A minibinder against a HIT domain-containing protein

The starting design was a helical minibinder of 74 residues that rested its first and fourth helices against a HIT domain-containing protein, on a site made mostly of loops. All structures here were predicted, and every change in binding was calculated from them rather than measured.

Target sequence: MASNGEPQQDCLFCKIVAGEVPATLVRETDTTVAFRDINPQAPTHVLVIPKAHYPDAASLAAAAPEVAADVLREAGEVAALEKITPADGEGPGVGYRVVFNTGAGAGQTVFHAHAHVLGGRGLEWPPG

Starting design: QSEAEDEELAFRAMMAYFTGSMSEEETERRLERLAGSKSERVREFLEKFERASSPASMQKAFSEFIDAVREARQ

Here is the predicted structure of the unmutated complex.
């Protein structure tokens, strides 16, 4: 049966959603969890994930567009909580990026859709 | 080092690897330091991780490690 968002036994992020793997939670809603990256690459580095299991952002958006929108909304809520939105100031400490890595070639190692929220410093090009 | 300390070090290294915030090379270096761990669970994880050929098999190995540690601490 094709995935319908059901938790996957061996998925690390499903285990975080279930409370079976500890994480530093930032926000939680009915459809999403946000938690801090254990090895942050910026002063703010938070992952926002759907509770439902879809392998990547494109799959999530196709199968559950309201949940995909929730993930993006919650990325904004994390940025607001962290005070890194454009409204919080000017210069390199405000503004943020929302990044979905898709596929092993882009660095995806867990195939459960997740958005990286990055900020709190200047953000450069190239992105990798 | 205690079994619990080694288990925590393995957990933190793998979390950083899976979130994409630490390179595979640095991850391997940290795990190599645990090769002689007194924790059977850490040693078994390291063997499975070394043999893993896909992201799915790496996650499976880590998932089994997490479950084993939880069971041992009950």

On binder helix 1, Phe11 lay against target Val21 and Pro22, Met15 spanned target Leu12 and Ile38, and Phe18 met target Leu12, Thr109 and Val110. Binder Thr19 and Ser21, where the helix ran into a loop, both hydrogen-bonded to target Asp37. Helix 4 brought Gln59 and Phe62 to target Leu12, while its Ser63, Asp67 and Arg70 made polar contacts with target Asp10, Lys15 and Glu20, respectively.

The first variant, Gln59→Leu/Phe62→Trp, gave a predicted loss in binding. Leucine touched target Asp10 and Cys11 but could not make glutamine's hydrogen bond to the backbone of target Leu12. Tryptophan still met that leucine, although binder Phe18 no longer did. Either missing contact may have mattered, and the starting design remained the baseline.

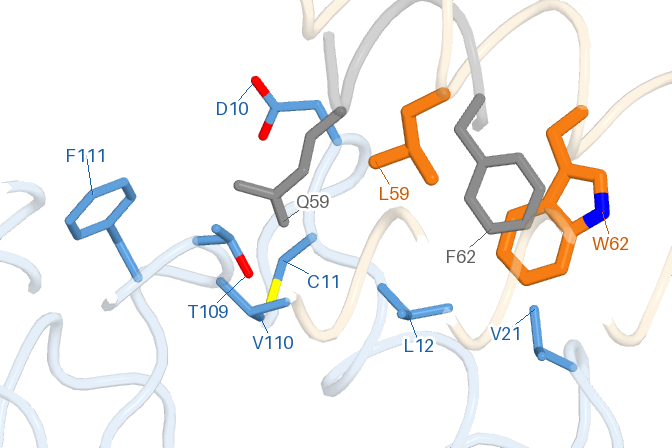
Gln59→Leu/Phe62→Trp near target Asp10, Cys11 and Leu12, with old side chains in gray, new ones in orange and target residues in blue. Each close-up shows one of several predicted models, with close polar atoms joined by dashes; the description keeps to bonds found in a majority of the models.

Tyr17→Leu/Thr19→Arg was strongly disfavored by the calculation. Tyrosine had leaned on target Thr109, and threonine had sat against target Asp37 and Leu47. The variant could not be placed reliably, leaving no new contacts to inspect. Arginine might seem a natural partner for aspartate, but it was perhaps too long for this spot.

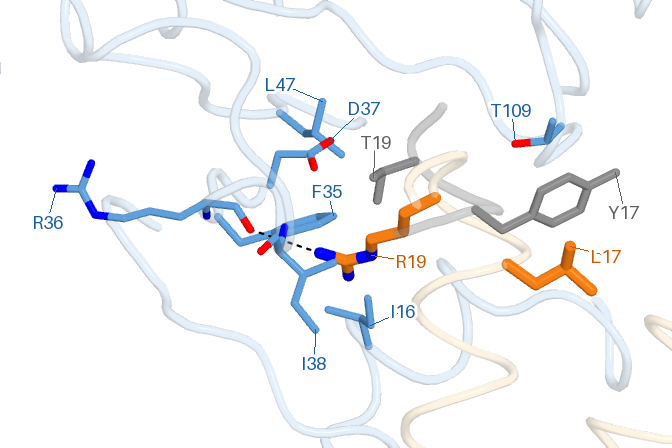
Tyr17→Leu/Thr19→Arg with target Asp37, Leu47 and Thr109.

With Gln59→Leu/Arg70→Glu, predicted binding was weaker. Leucine again gave up the hydrogen bond to target Leu12, despite touching its neighbors. At binder position 70, the salt bridge to target Glu20 disappeared and glutamate found no lasting partner, plausibly because the two acids repelled each other.

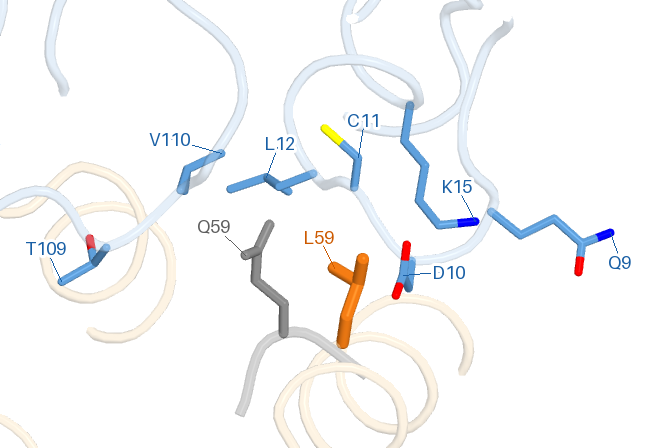
Gln59→Leu beside target Asp10, Cys11, Leu12 and Lys15.

Ala16→Ser left predicted binding essentially unchanged. Serine touched target Asn39 as alanine had, and its hydroxyl added no hydrogen bond to the target. Binder Arg70 lost its salt bridge at no evident cost. The mutation was not kept.

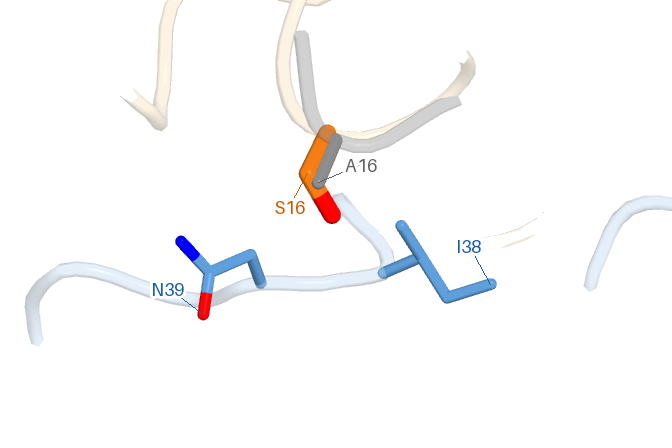
Ala16→Ser next to target Ile38 and Asn39.

Gln59→Glu produced a predicted gain. Glutamate, nearly the same shape as glutamine, preserved the hydrogen bond to the backbone of target Leu12 while letting go of target Val110. Elsewhere, binder Pro55 reached target Thr109 and binder Arg70 lost its salt bridge. A charged carboxylate may have been the better acceptor for a backbone NH. This variant became the baseline.

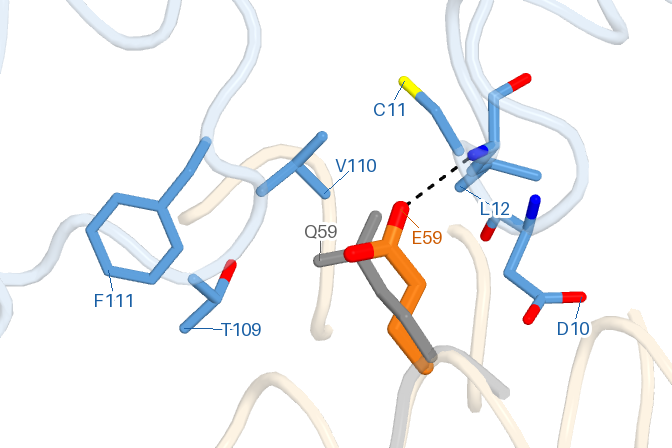
Gln59→Glu with target Cys11, Leu12 and Val110.

Glu59→Tyr/Phe62→Leu brought a large predicted loss. Both original residues had engaged target Leu12, one through its backbone and the other by nonpolar contact. No dependable arrangement of the complex emerged, so disruption of that shared grip was only a possible explanation.

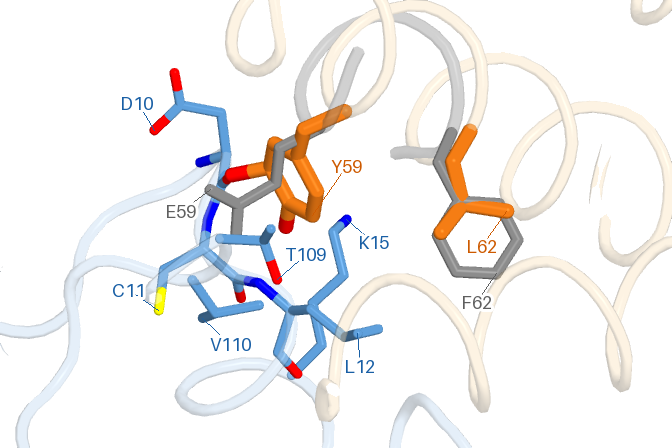
Glu59→Tyr/Phe62→Leu around target Asp10, Leu12 and Lys15.

Next came Phe18→His/Pro55→His, which the calculation disfavored. Binder His18 still touched target Leu12 and Val110, but exchanged close packing against target Thr109 for an extra hydrogen bond. At binder position 55, contact shifted from target Thr109 to Phe111. A polar ring may have suited this largely nonpolar patch less well, although the two effects could not be separated.

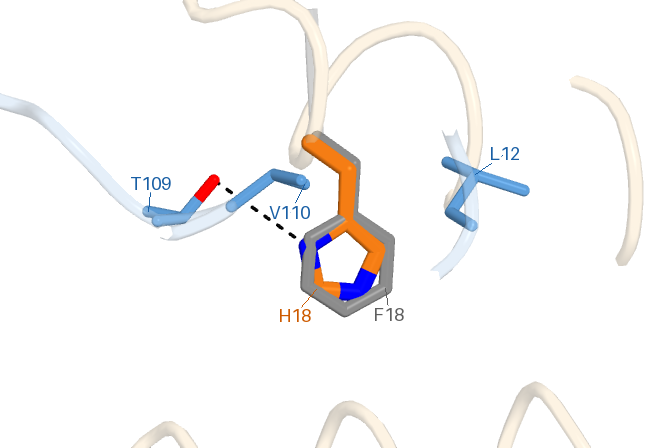
Phe18→His among target Leu12, Thr109 and Val110.

Tyr17→Phe/Thr19→Ser weakened predicted binding. The hydrogen bonds from both positions survived, but phenylalanine no longer nestled against target Thr109, and serine lost threonine's snug contact with target Asp37 and Leu47. Each mutation removed just one small group, which suggested that close fit counted here alongside hydrogen bonding.

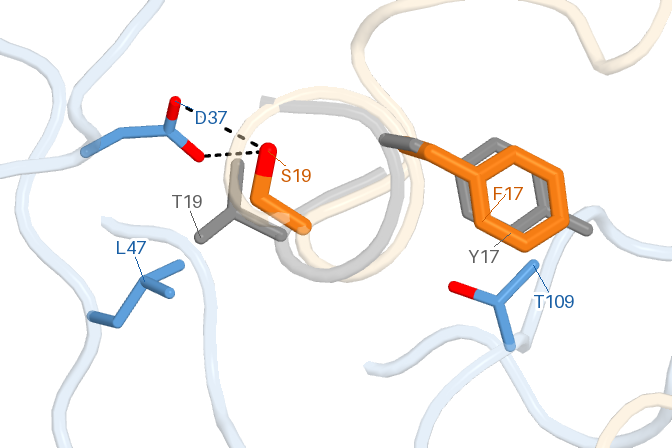
Tyr17→Phe/Thr19→Ser facing target Asp37, Leu47 and Thr109.

For Phe18→Asn/Arg70→His, the result was a predicted loss. Asparagine kept the backbone hydrogen bond to target Thr109 without the ring's packing there, and histidine did not hold arginine's contact with target Glu20. Binder Glu59 also lost its hydrogen bond to target Leu12, so the cost may have been spread over several sites.

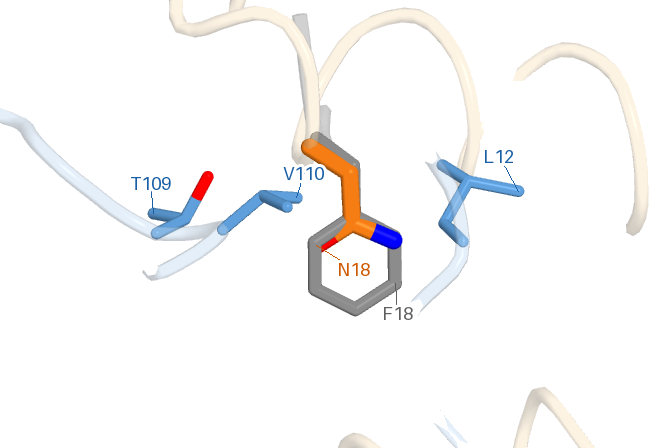
Phe18→Asn with target Leu12, Thr109 and Val110.

Arg12→Val/Lys60→Tyr was disfavored as well. Valine maintained the contact with target Ile38. Binder Lys60 had formed a salt bridge with target Asp10 in the baseline, whereas tyrosine merely lay against it. Losing that charge pair was a plausible cause, though it was not tested alone.

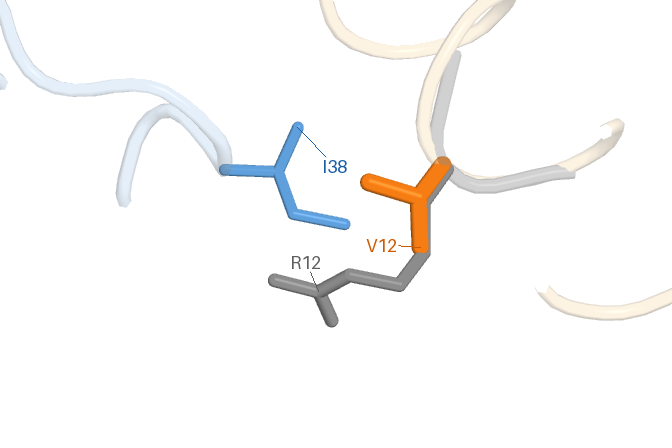
Arg12→Val beside target Ile38.

Ser21→Thr/Glu59→Tyr made predicted binding much weaker. Serine had hydrogen-bonded to target Asp37, Asn39 and Gln41, but threonine bonded only to Asn39. Tyrosine retained the bond to the backbone of target Leu12, though without glutamate's charge. Threonine's extra methyl may have upset a tight polar network, and the bulky tyrosine could also have contributed.

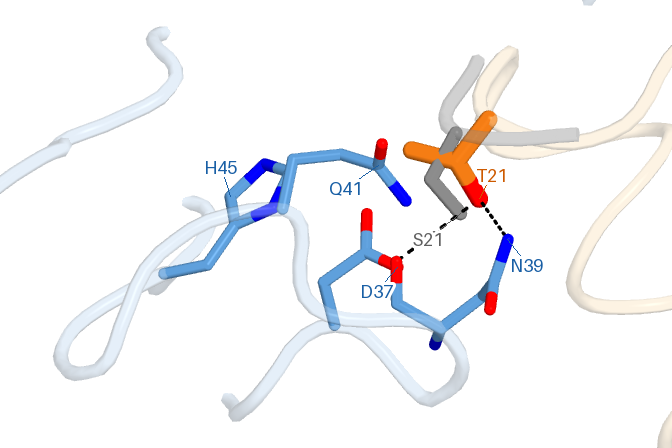
Ser21→Thr near target Asp37, Asn39 and Gln41.

Phe18→Tyr/Ser21→His led to a predicted loss. Tyrosine reproduced phenylalanine's contacts, while histidine simply rested on target Gln41 with none of serine's hydrogen bonds. The backbone of binder Gly20 picked up bonds to target Asn39 and Gln41, but binder Thr19 released target Asp37. That aspartate thus lost both its binder partners, a likely source of the penalty.

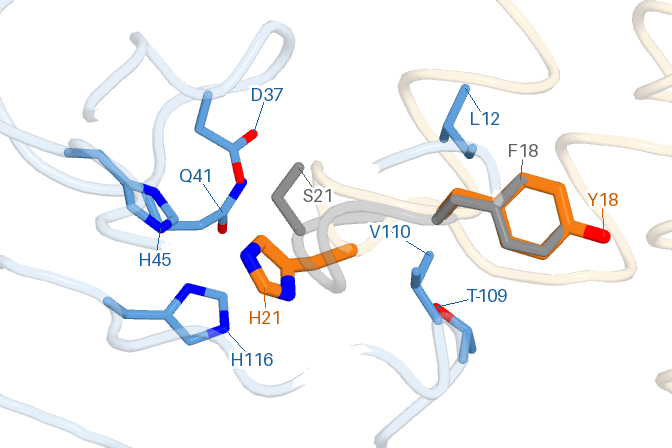
Phe18→Tyr/Ser21→His with target Leu12, Asp37, Gln41 and Thr109.

Arg12→Leu/Ala16→His was heavily disfavored by the calculation. The new leucine only grazed target Ile38, while histidine lay across target Ile38 and Asn39. Nearby, binder Ser21 lost its hydrogen bonds to target Asp37 and the Asn39 backbone, as though the larger residue at position 16 had nudged the loop out of place.

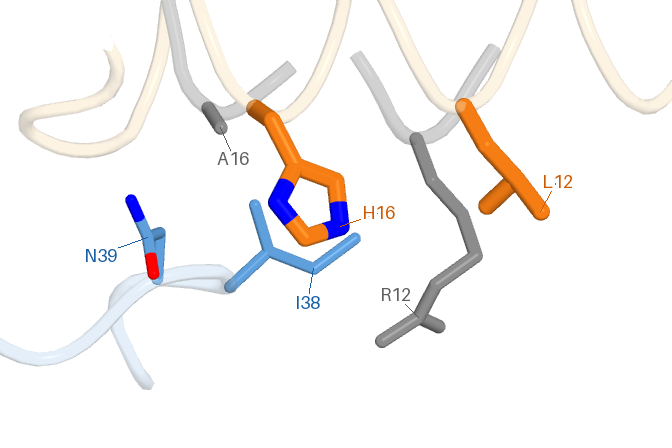
Arg12→Leu/Ala16→His alongside target Ile38 and Asn39.

With Met15→Trp/Ala16→Tyr, predicted binding fell sharply. In the baseline, the flexible methionine had fitted among target Leu12, Val21 and Ile38, with alanine against target Asn39. The variant's position on the target was too uncertain to assign contacts, but two large rings probably overcrowded this face of the helix.

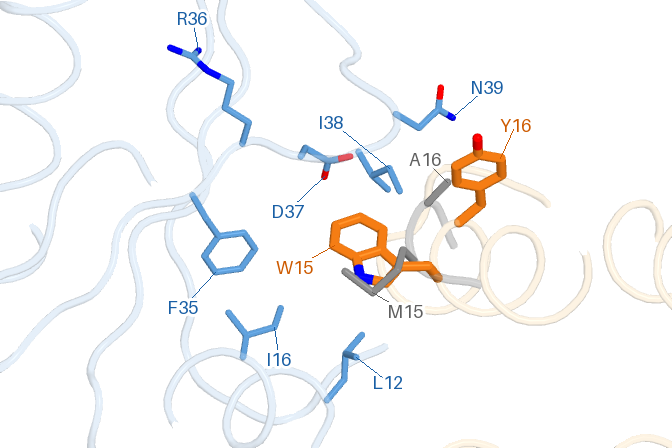
Met15→Trp/Ala16→Tyr near target Leu12, Ile38 and Asn39.

Ala56→Lys/Ser63→Leu gave a large predicted gain. Where alanine had made no consistent contact, lysine formed a salt bridge with target Asp10 and hydrogen-bonded to its backbone. Leucine traded serine's hydrogen bond to that aspartate for packing against target Asp10, Leu12 and Lys15. Together these apparently outweighed the loss of salt bridges from binder Lys60 and Asp67. Both mutations joined Glu59 in the baseline.

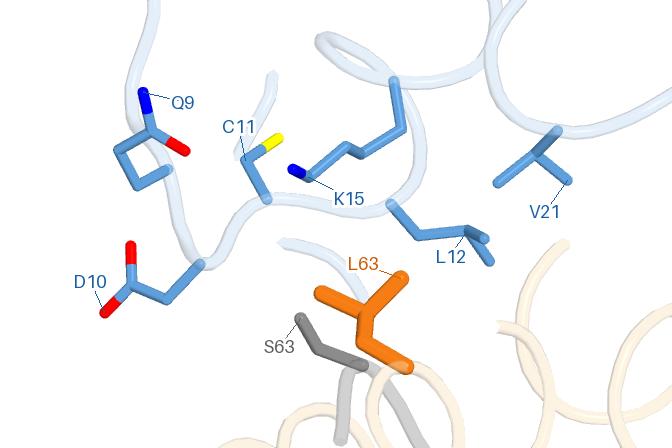
Ser63→Leu among target Asp10, Leu12 and Lys15.

Pro55→Asn/Lys60→Arg made predicted binding stronger. Asparagine stayed against target Thr109 and added a hydrogen bond to its backbone, which proline could not donate. Arginine restored the salt bridge from binder position 60 to target Asp10. Either new interaction could have explained the gain, and both mutations were kept.

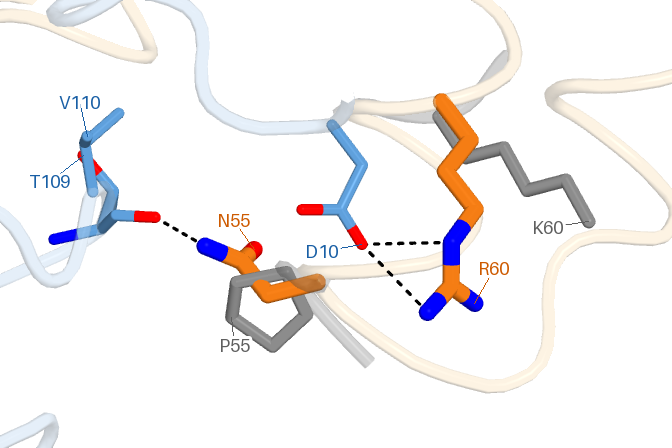
Pro55→Asn/Lys60→Arg with target Asp10, Thr109 and Val110.

The best design overall therefore carried Pro55→Asn/Ala56→Lys/Gln59→Glu/Lys60→Arg/Ser63→Leu, all on helix 4. Its interface was modelled with confidence, and its predicted binding was far stronger than that of the starting design.

Final design: QSEAEDEELAFRAMMAYFTGSMSEEETERRLERLAGSKSERVREFLEKFERASSNKSMERAFLEFIDAVREARQ

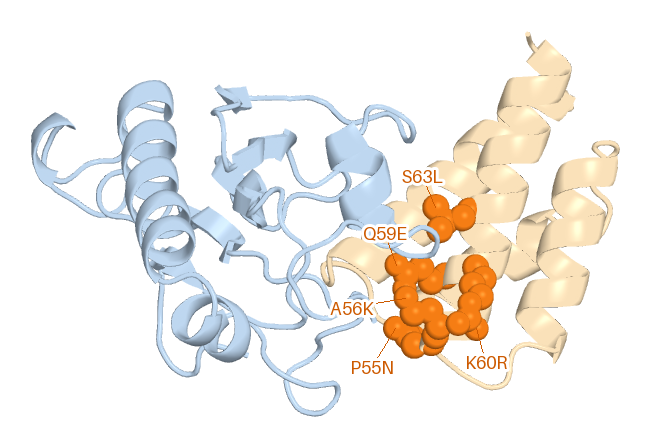
The final complex, with the target in pale blue, the binder in pale orange and side chains that differ from the start as orange spheres.

Taken together, the predictions favored leaving binder helix 1 and its loop intact: nonpolar Phe11, Met15 and Phe18 over the target surface formed by Leu12, Val21, Ile38 and Val110, Tyr17 against target Thr109, a small residue at position 16, and the compact hydroxyl side chains of Thr19 and Ser21 at target Asp37. On helix 4, they favored glutamate at 59 for the backbone of target Leu12, hydrophobic residues at 62 and 63 around that leucine, positive charges at 56 and 60 for target Asp10, and asparagine at 55 for the backbone of target Thr109. They argued against bulk at binder positions 15, 16, 19 and 21, trimming Thr19, polar replacements for Phe18, leucine or tyrosine at 59, and an acid facing target Glu20. Most mutations came in pairs, so these preferences were largely inferred, with Gln59→Glu the only predicted gain traced to a single change.